# Side-chain swaps in a minibinder against Callevirus chaperonin cpn10

The surface that this minibinder covered on Callevirus chaperonin cpn10 was made of β-strands and neighboring loops, with nonpolar side chains lying among charged and polar ones. The binder, 71 residues long, laid its first two helices across it.

Target sequence: MSKTKTICIMKDFIGVGLKIGDKVGFVVPRYRTLKEGTILKLGNKMATIGYPDSKGKEVKVTRYYSQVVFVGSATK

Starting binder sequence: MSEEAREMILRLGRKVMRQFIRKGMYREALRIAKRMARRFVAELGGSERELREIQRELMRAWREFVREALQ

Predicted starting complex, target first:
């Protein structure tokens, strides 16, 4: 068993547990739309999410857990 | 709110519903999709009319997904 880090389950606003690699949907206020991205890191209050921009470049953003919804696990 | 945002809410809602329907969680799938829609419509400044229209479309899609799952 690894260290006790991340023993606490981080959950989206519906109460679905989140893991690194999960796909989540969230609002991007600047563009007034939604994006789908991949969880890269689970912080204390916020998740770090990566998604590709229109040019395919990886963009990283942070969102409170109450601002995201689980939409899928990483594909095997 | 924009048509693009509306389409994304519907797209994400369908993905969410499929995940729960595949687990046999039919009622939960619809309930969760409707909660998601309410949250995101509110964050995007959408009206209650826009929310009701989105939830109606999600309910229509839910009925089709459940029908397919039960065959």
């Amino acid at each position: 068993m690894s260290k006790t880090k991340t023993i606490c389950i981080m959950k989206d606003f519906i109460g679905v547990g989140l893991k690194i690699g999960d796909k989540v949907g969230f609002v991007v206020p600047r563009y007034r739309t939604l994006k789908e991205g991949t969880i890269l890191k689970l912080g204390n209050k916020m998740a770090t999410i990566g998604y590709p921009d229109s040019k395919g470049k990886e963009v990283k953003v942070t969102r409170y857990y109450s601002q995201v919804v689980f939409v899928g696990s990483a594909t095997k | 709110m924009s048509e693009e945002a509306r389409e994304m809410i519907l797209r994400l809602g369908r993905k969410v519903m499929r995940q729960f329907i595949r687990k046999g969680m039919y009622r939960e799938a619809l309930r969760i999709a409707k909660r998601m829609a309410r949250r995101f419509v509110a964050e995007l400044g959408g009206s209650e009319r826009e929310l009701r229209e989105i939830q109606r479309e999600l309910m229509r899609a839910w009925r089709e997904f459940v029908r397919e799952a039960l065959q």

At the outset, helix 1 of the binder touched target L34, E36 and V71. Helix 2 spanned the surface from target F13 and I14, in a loop, to strand residues including V27, L34 and V69. All structures and effects on binding described here were computed, and none was tested by experiment. Each variant made one swap in the incumbent, the best design up to that point, and was compared with it. Swaps always refer to binder residues.

## M36W

Predicted affinity fell with M36W, in helix 2. The methionine had rested against target V69, whereas the tryptophan variant could not be placed on the target with confidence. A rigid double ring may have been too bulky for a space that suited a slender, flexible chain. The starting design remained the incumbent.

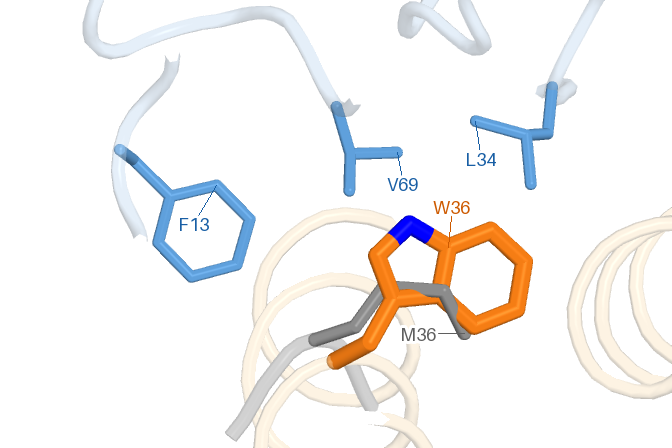
M36W beside target F13, L34 and V69, with the old side chain in gray, the new one in orange and target residues in blue. Here and below, any dashes link polar atoms that lie close in one sampled model; the text follows the consensus of the predictions, so the two can differ.

## R35K

The helix 2 swap R35K left predicted affinity about where it was and was not kept. Arginine had made a hydrogen bond to the backbone of target F13 and leaned on target I14, while lysine simply lay against F13. That hydrogen bond therefore seemed dispensable, at least when the replacement was also long and positively charged.

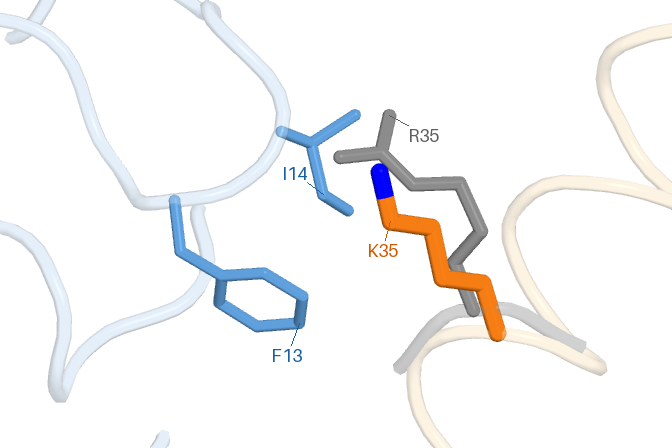
R35K next to target F13 and I14.

## R39L

One turn along helix 2, R39L outperformed the starting design in silico. Leucine gave up the arginine's hydrogen bond to the backbone of target S66 but stayed against target F13, and binder F40 gained a contact with target G25. A compact hydrocarbon probably suited the aromatic ring of F13 better than a charged group, which is costly to withdraw from water. The R39L variant became the incumbent.

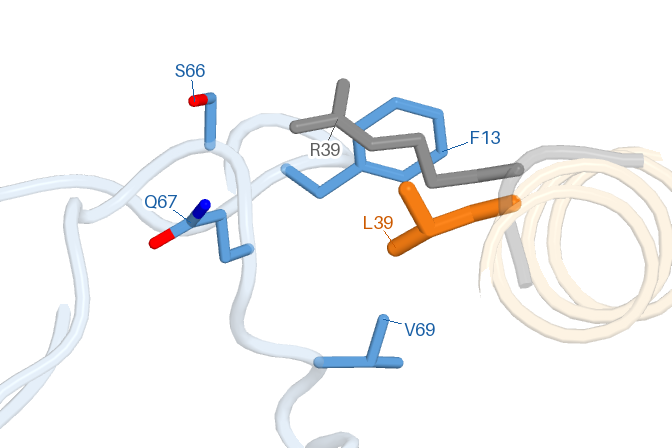
R39L among target F13, S66, Q67 and V69.

## L44R

With L44R, at the end of helix 2, predicted affinity fell sharply. The leucine had touched target V27, R32 and T33, and no reliable bound arrangement emerged for the arginine variant. A strongly polar group was plausibly unwelcome beside the nonpolar V27, and repulsion from target R32 may have added to the cost.

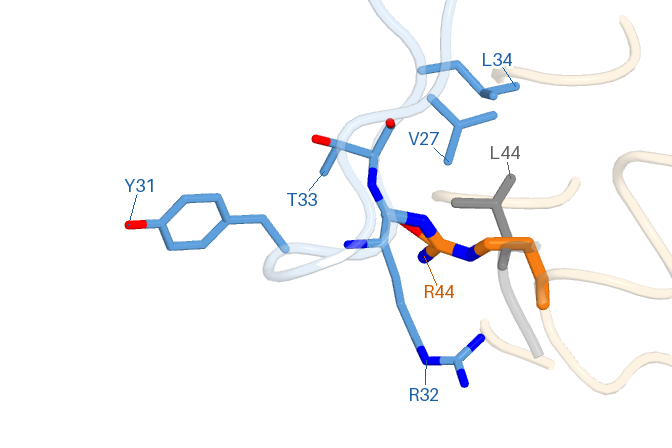
L44R with target V27 and the stretch from Y31 to L34.

## E43Y

The E43Y variant, altered in helix 2, underperformed the incumbent in silico by a wide margin. Glutamate had lain against target V27 and formed a salt bridge with target R63. Tyrosine kept V27 and reached target Q67, but had no charge to pair with R63.

Packing also shifted elsewhere: binder M36 picked up target F13, for example, while binder V16 lost target V71. The missing salt bridge was a likely cause of the decline, although this wider rearrangement may have shared in it.

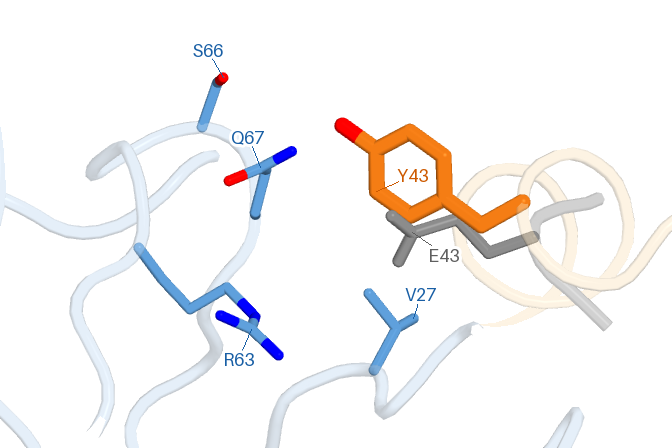
E43Y near target V27, R63, S66 and Q67.

## F40Y

Adding a hydroxyl through F40Y caused a steep fall in predicted affinity. From helix 2, the phenylalanine had sat at the center of the interface, against target G25, F26, V27, L34 and V69. The tyrosine variant yielded no trustworthy model of the complex. This snug, nonpolar site presumably offered the hydroxyl neither room nor a hydrogen-bond partner.

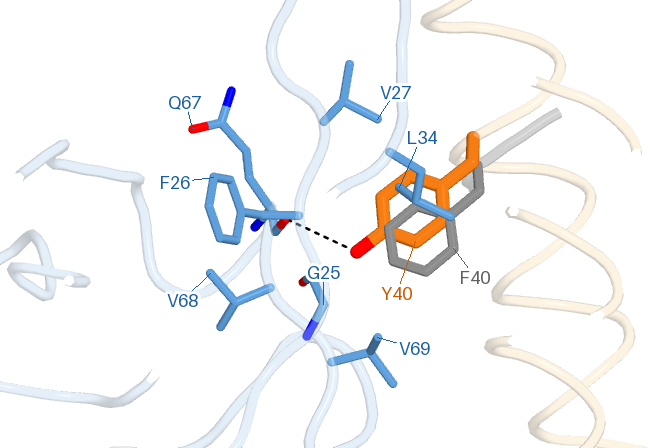
F40Y surrounded by target residues including G25, F26, V27, L34 and V69.

## I9K

In helix 1, I9K greatly underperformed the incumbent in silico. Isoleucine had met target L34, one hydrocarbon against another, and with lysine the binder's position became uncertain. The likely penalty was a charge brought to a spot where the target presented a greasy side chain.

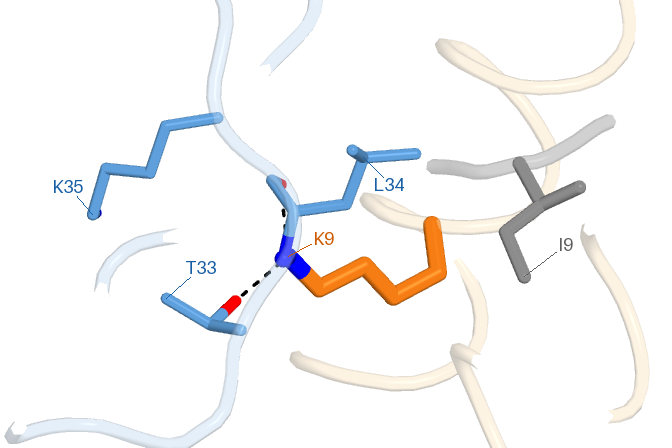
I9K alongside target T33, L34 and K35.

## R35Y

Predicted affinity fell when R35Y put a ring at binder position 35. In the incumbent, arginine touched target F13 and I14 and hydrogen-bonded to the F13 backbone; tyrosine retained only the packing against F13. Among other shifts, binder Q19 gained a backbone hydrogen bond with target V71, while binder V16 lost that valine and binder F40 lost target G25. Since lysine had dropped the bond to F13 without evident harm, the loss of positive charge or flexibility seemed the better explanation.

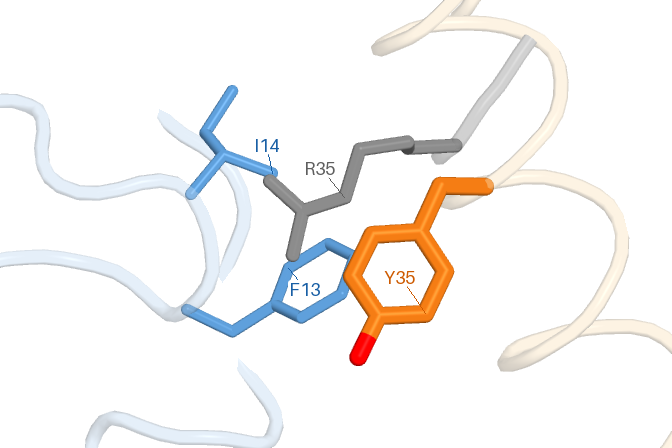
R35Y beside target F13 and I14.

## R35I

The R35I variant underperformed in silico, leaving R39L as the only swap in the incumbent. Isoleucine touched target F13 but lacked the arginine's hydrogen bond and its contact with target I14. Lysine had shown the same pattern and held level, so contacts alone did not explain the difference. The position appeared to prefer a long, positively charged side chain, with the caveat that lysine was tried before R39L removed a nearby charge.

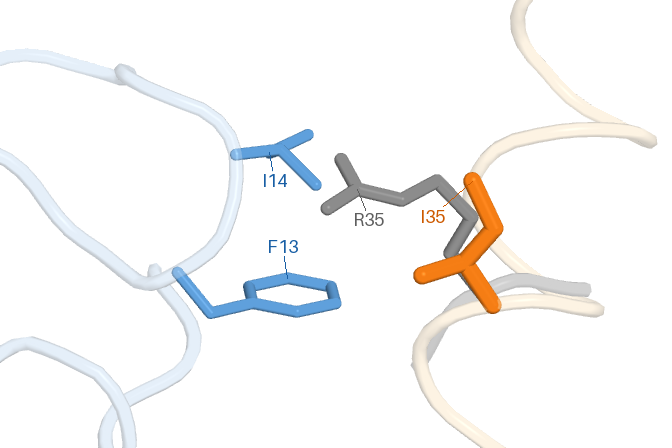
R35I with target F13 and I14.

## Q19N

Shortening a helix 1 side chain with Q19N made predicted affinity rise. Glutamine had only grazed the target from F70 to S73, whereas asparagine formed a hydrogen bond to the backbone of target V71. Both carry an amide, but asparagine holds it on a shorter tether, which may have positioned it better and left less motion to be lost on binding. The incumbent became Q19N/R39L.

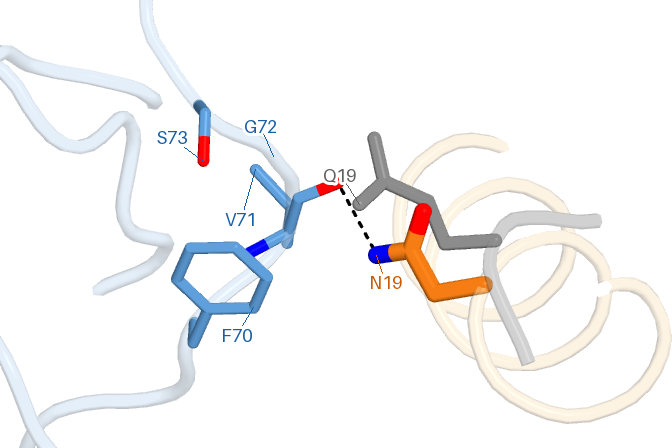
Q19N facing target F70, V71, G72 and S73.

## I32A

The helix 2 swap I32A outperformed that incumbent in silico. Alanine still touched target I14, as isoleucine had, and new contacts appeared elsewhere: binder M8 with target K35, binder N19 with target F70, and binder R35 with target I14. Trimming the side chain may have let both helices settle more closely, and alanine's strong preference for helices could also have helped. The swap was carried forward, giving Q19N/I32A/R39L.

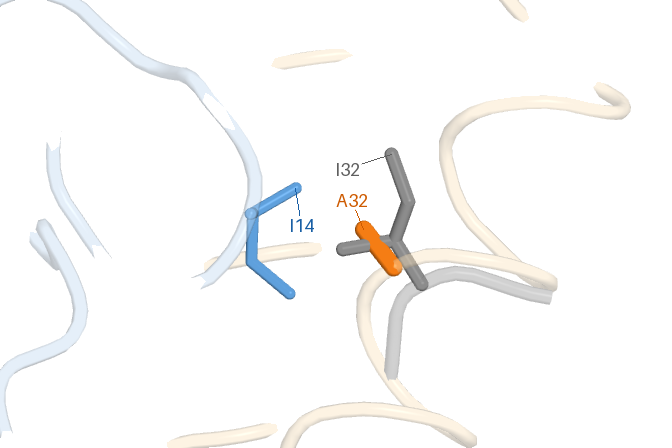
I32A next to target I14.

## L39F

A large fall in predicted affinity followed L39F in helix 2. Phenylalanine touched the same target residues as leucine, F13 and Q67, so the losses lay elsewhere. Binder R35 no longer bonded to the target F13 backbone or touched target I14, and binder M8 parted from target K35. The larger ring may have wedged the binder away from the surface, suggesting that size mattered here as well as nonpolar character.

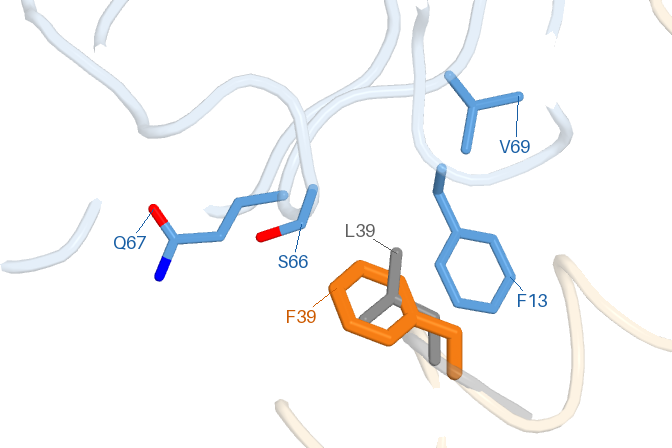
L39F amid target F13, S66, Q67 and V69.

## M36F

The M36F variant underperformed the incumbent in silico. Phenylalanine preserved the methionine's contact with target V69, but binder M8, R35 and L39 lost their respective contacts with target K35, I14 and Q67. Together with the tryptophan result, this suggested that a stiff aromatic ring fitted poorly in the middle of helix 2, where methionine could bend to the available space.

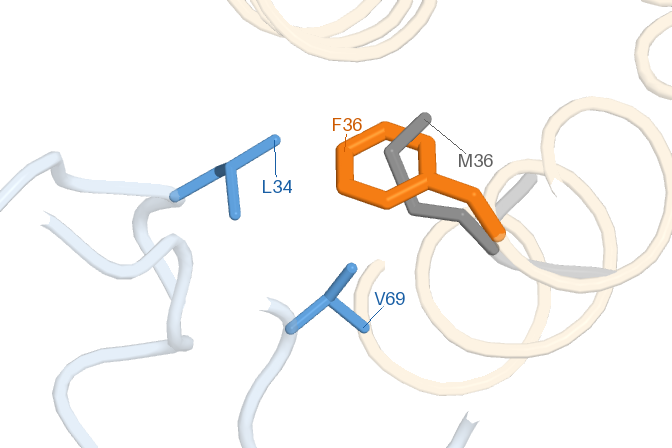
M36F near target L34 and V69.

## E48Q

Removing a charge in helix 3 with E48Q made no appreciable difference to predicted affinity. Neither glutamate nor glutamine held a lasting contact with the target, consistent with a position outside the interface. The incumbent kept its glutamate.

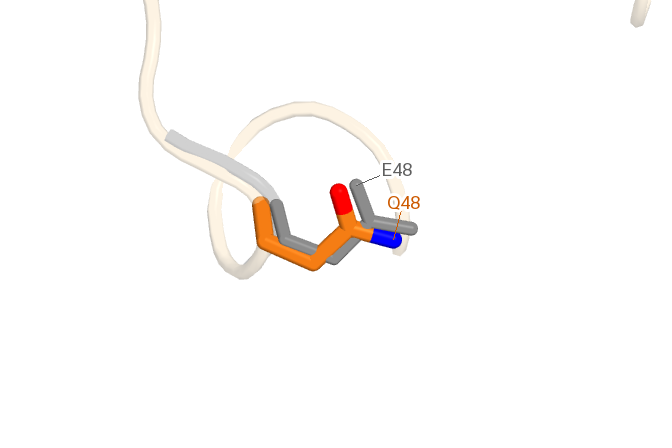
E48Q, with no target residue close enough to be drawn.

## I9V

The I9V variant performed on a par with the incumbent in silico and was not adopted. Valine maintained the contact with target L34, which binder L44 now touched as well. Set against the lysine result, this implied that nonpolar character mattered more at binder position 9 than the extra carbon of isoleucine.

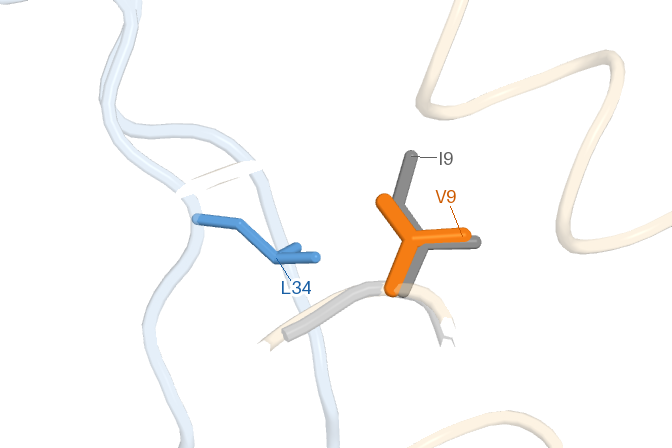
I9V beside target L34.

## F40Q

Predicted affinity fell far below the incumbent's with F40Q. The phenylalanine had nestled among target G25, F26, V27, L34 and V69, and the glutamine variant had no dependable placement. An amide probably could not reproduce the ring's broad nonpolar surface. Like tyrosine, glutamine also brought a polar group to a site that seemed poorly equipped for one.

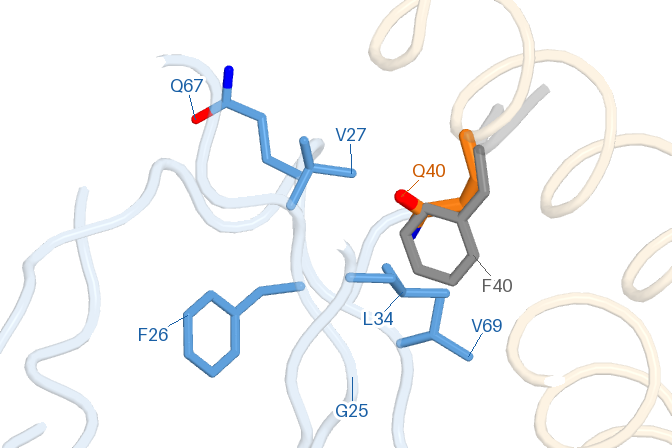
F40Q among target G25, F26, V27, L34, Q67 and V69.

## L44A

After L44A, predicted affinity was essentially unchanged, and the incumbent stood. Leucine had rested on target V27, R32 and T33, while alanine only brushed target V27, R32 and L34. Binder L12 also lost its contact with target L34. The leucine's packing apparently contributed little, so the earlier arginine penalty more likely came from what was introduced than from what was removed.

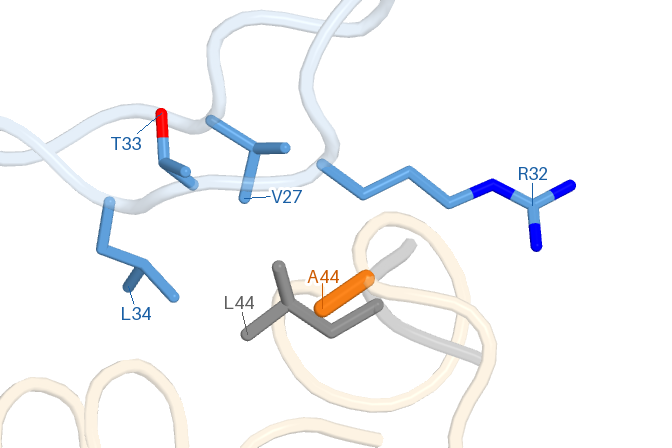
L44A with target V27, R32, T33 and L34.

## L44N

The L44N variant underperformed heavily in silico. Where leucine had lain against target V27, R32 and T33, asparagine left the binding arrangement unresolved. With alanine tolerated and both arginine and asparagine costly, polarity fitted the results better than size or charge alone. Asparagine's weak tendency to form helices may have contributed too.

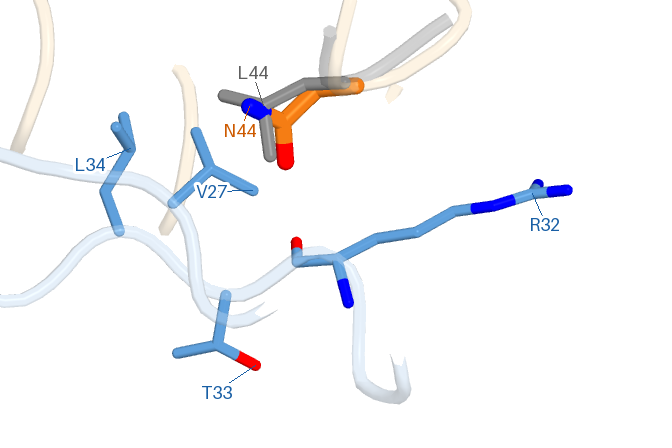
L44N alongside target V27, R32, T33 and L34.

## The resulting design

The best design overall was Q19N/I32A/R39L. It far outperformed the starting design in silico, and its interface was modeled with confidence.

Final binder sequence: MSEEAREMILRLGRKVMRNFIRKGMYREALRAAKRMARLFVAELGGSERELREIQRELMRAWREFVREALQ

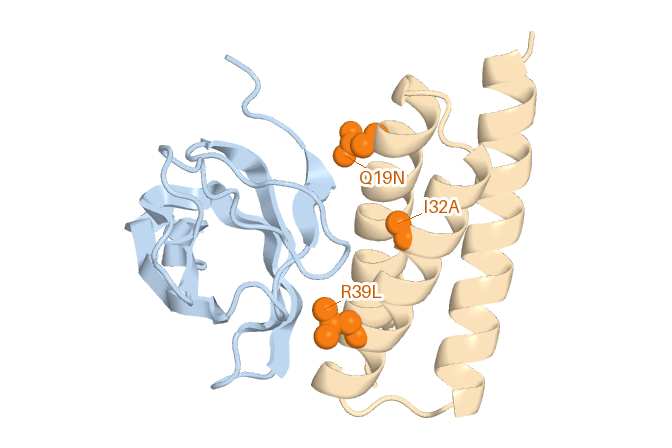
The whole final complex, with the target in pale blue, the binder in pale orange and the side chains changed by Q19N/I32A/R39L as orange spheres.

## What the predictions favored against this target

The predictions favored a closely fitted nonpolar center. Binder F40 anchored it among target G25, F26, V27, L34 and V69, supported by a flexible methionine at position 36 against target V69 and a leucine at 39 against target F13. A small alanine at binder position 32 suited target I14. Isoleucine or valine served at binder position 9, and leucine or alanine at 44. Binder M8, L12 and F20 also packed against the target, and binder K15 paired with target E36, but these positions were not varied.

Around that center, the favored polar residues on the binder were asparagine at 19, bonded to the backbone of target V71, glutamate at 43, paired with target R63, and a long, positively charged side chain at 35, beside target F13.

The changes to avoid, by the same predictions, were polar or charged groups at binder positions 9, 40 and 44, aromatic rings at 36, 39 and 43, and uncharged replacements such as tyrosine or isoleucine at 35. Every swap that raised predicted affinity made a side chain smaller while keeping or gaining contact, which suggested that this surface rewarded close fit more than added bulk.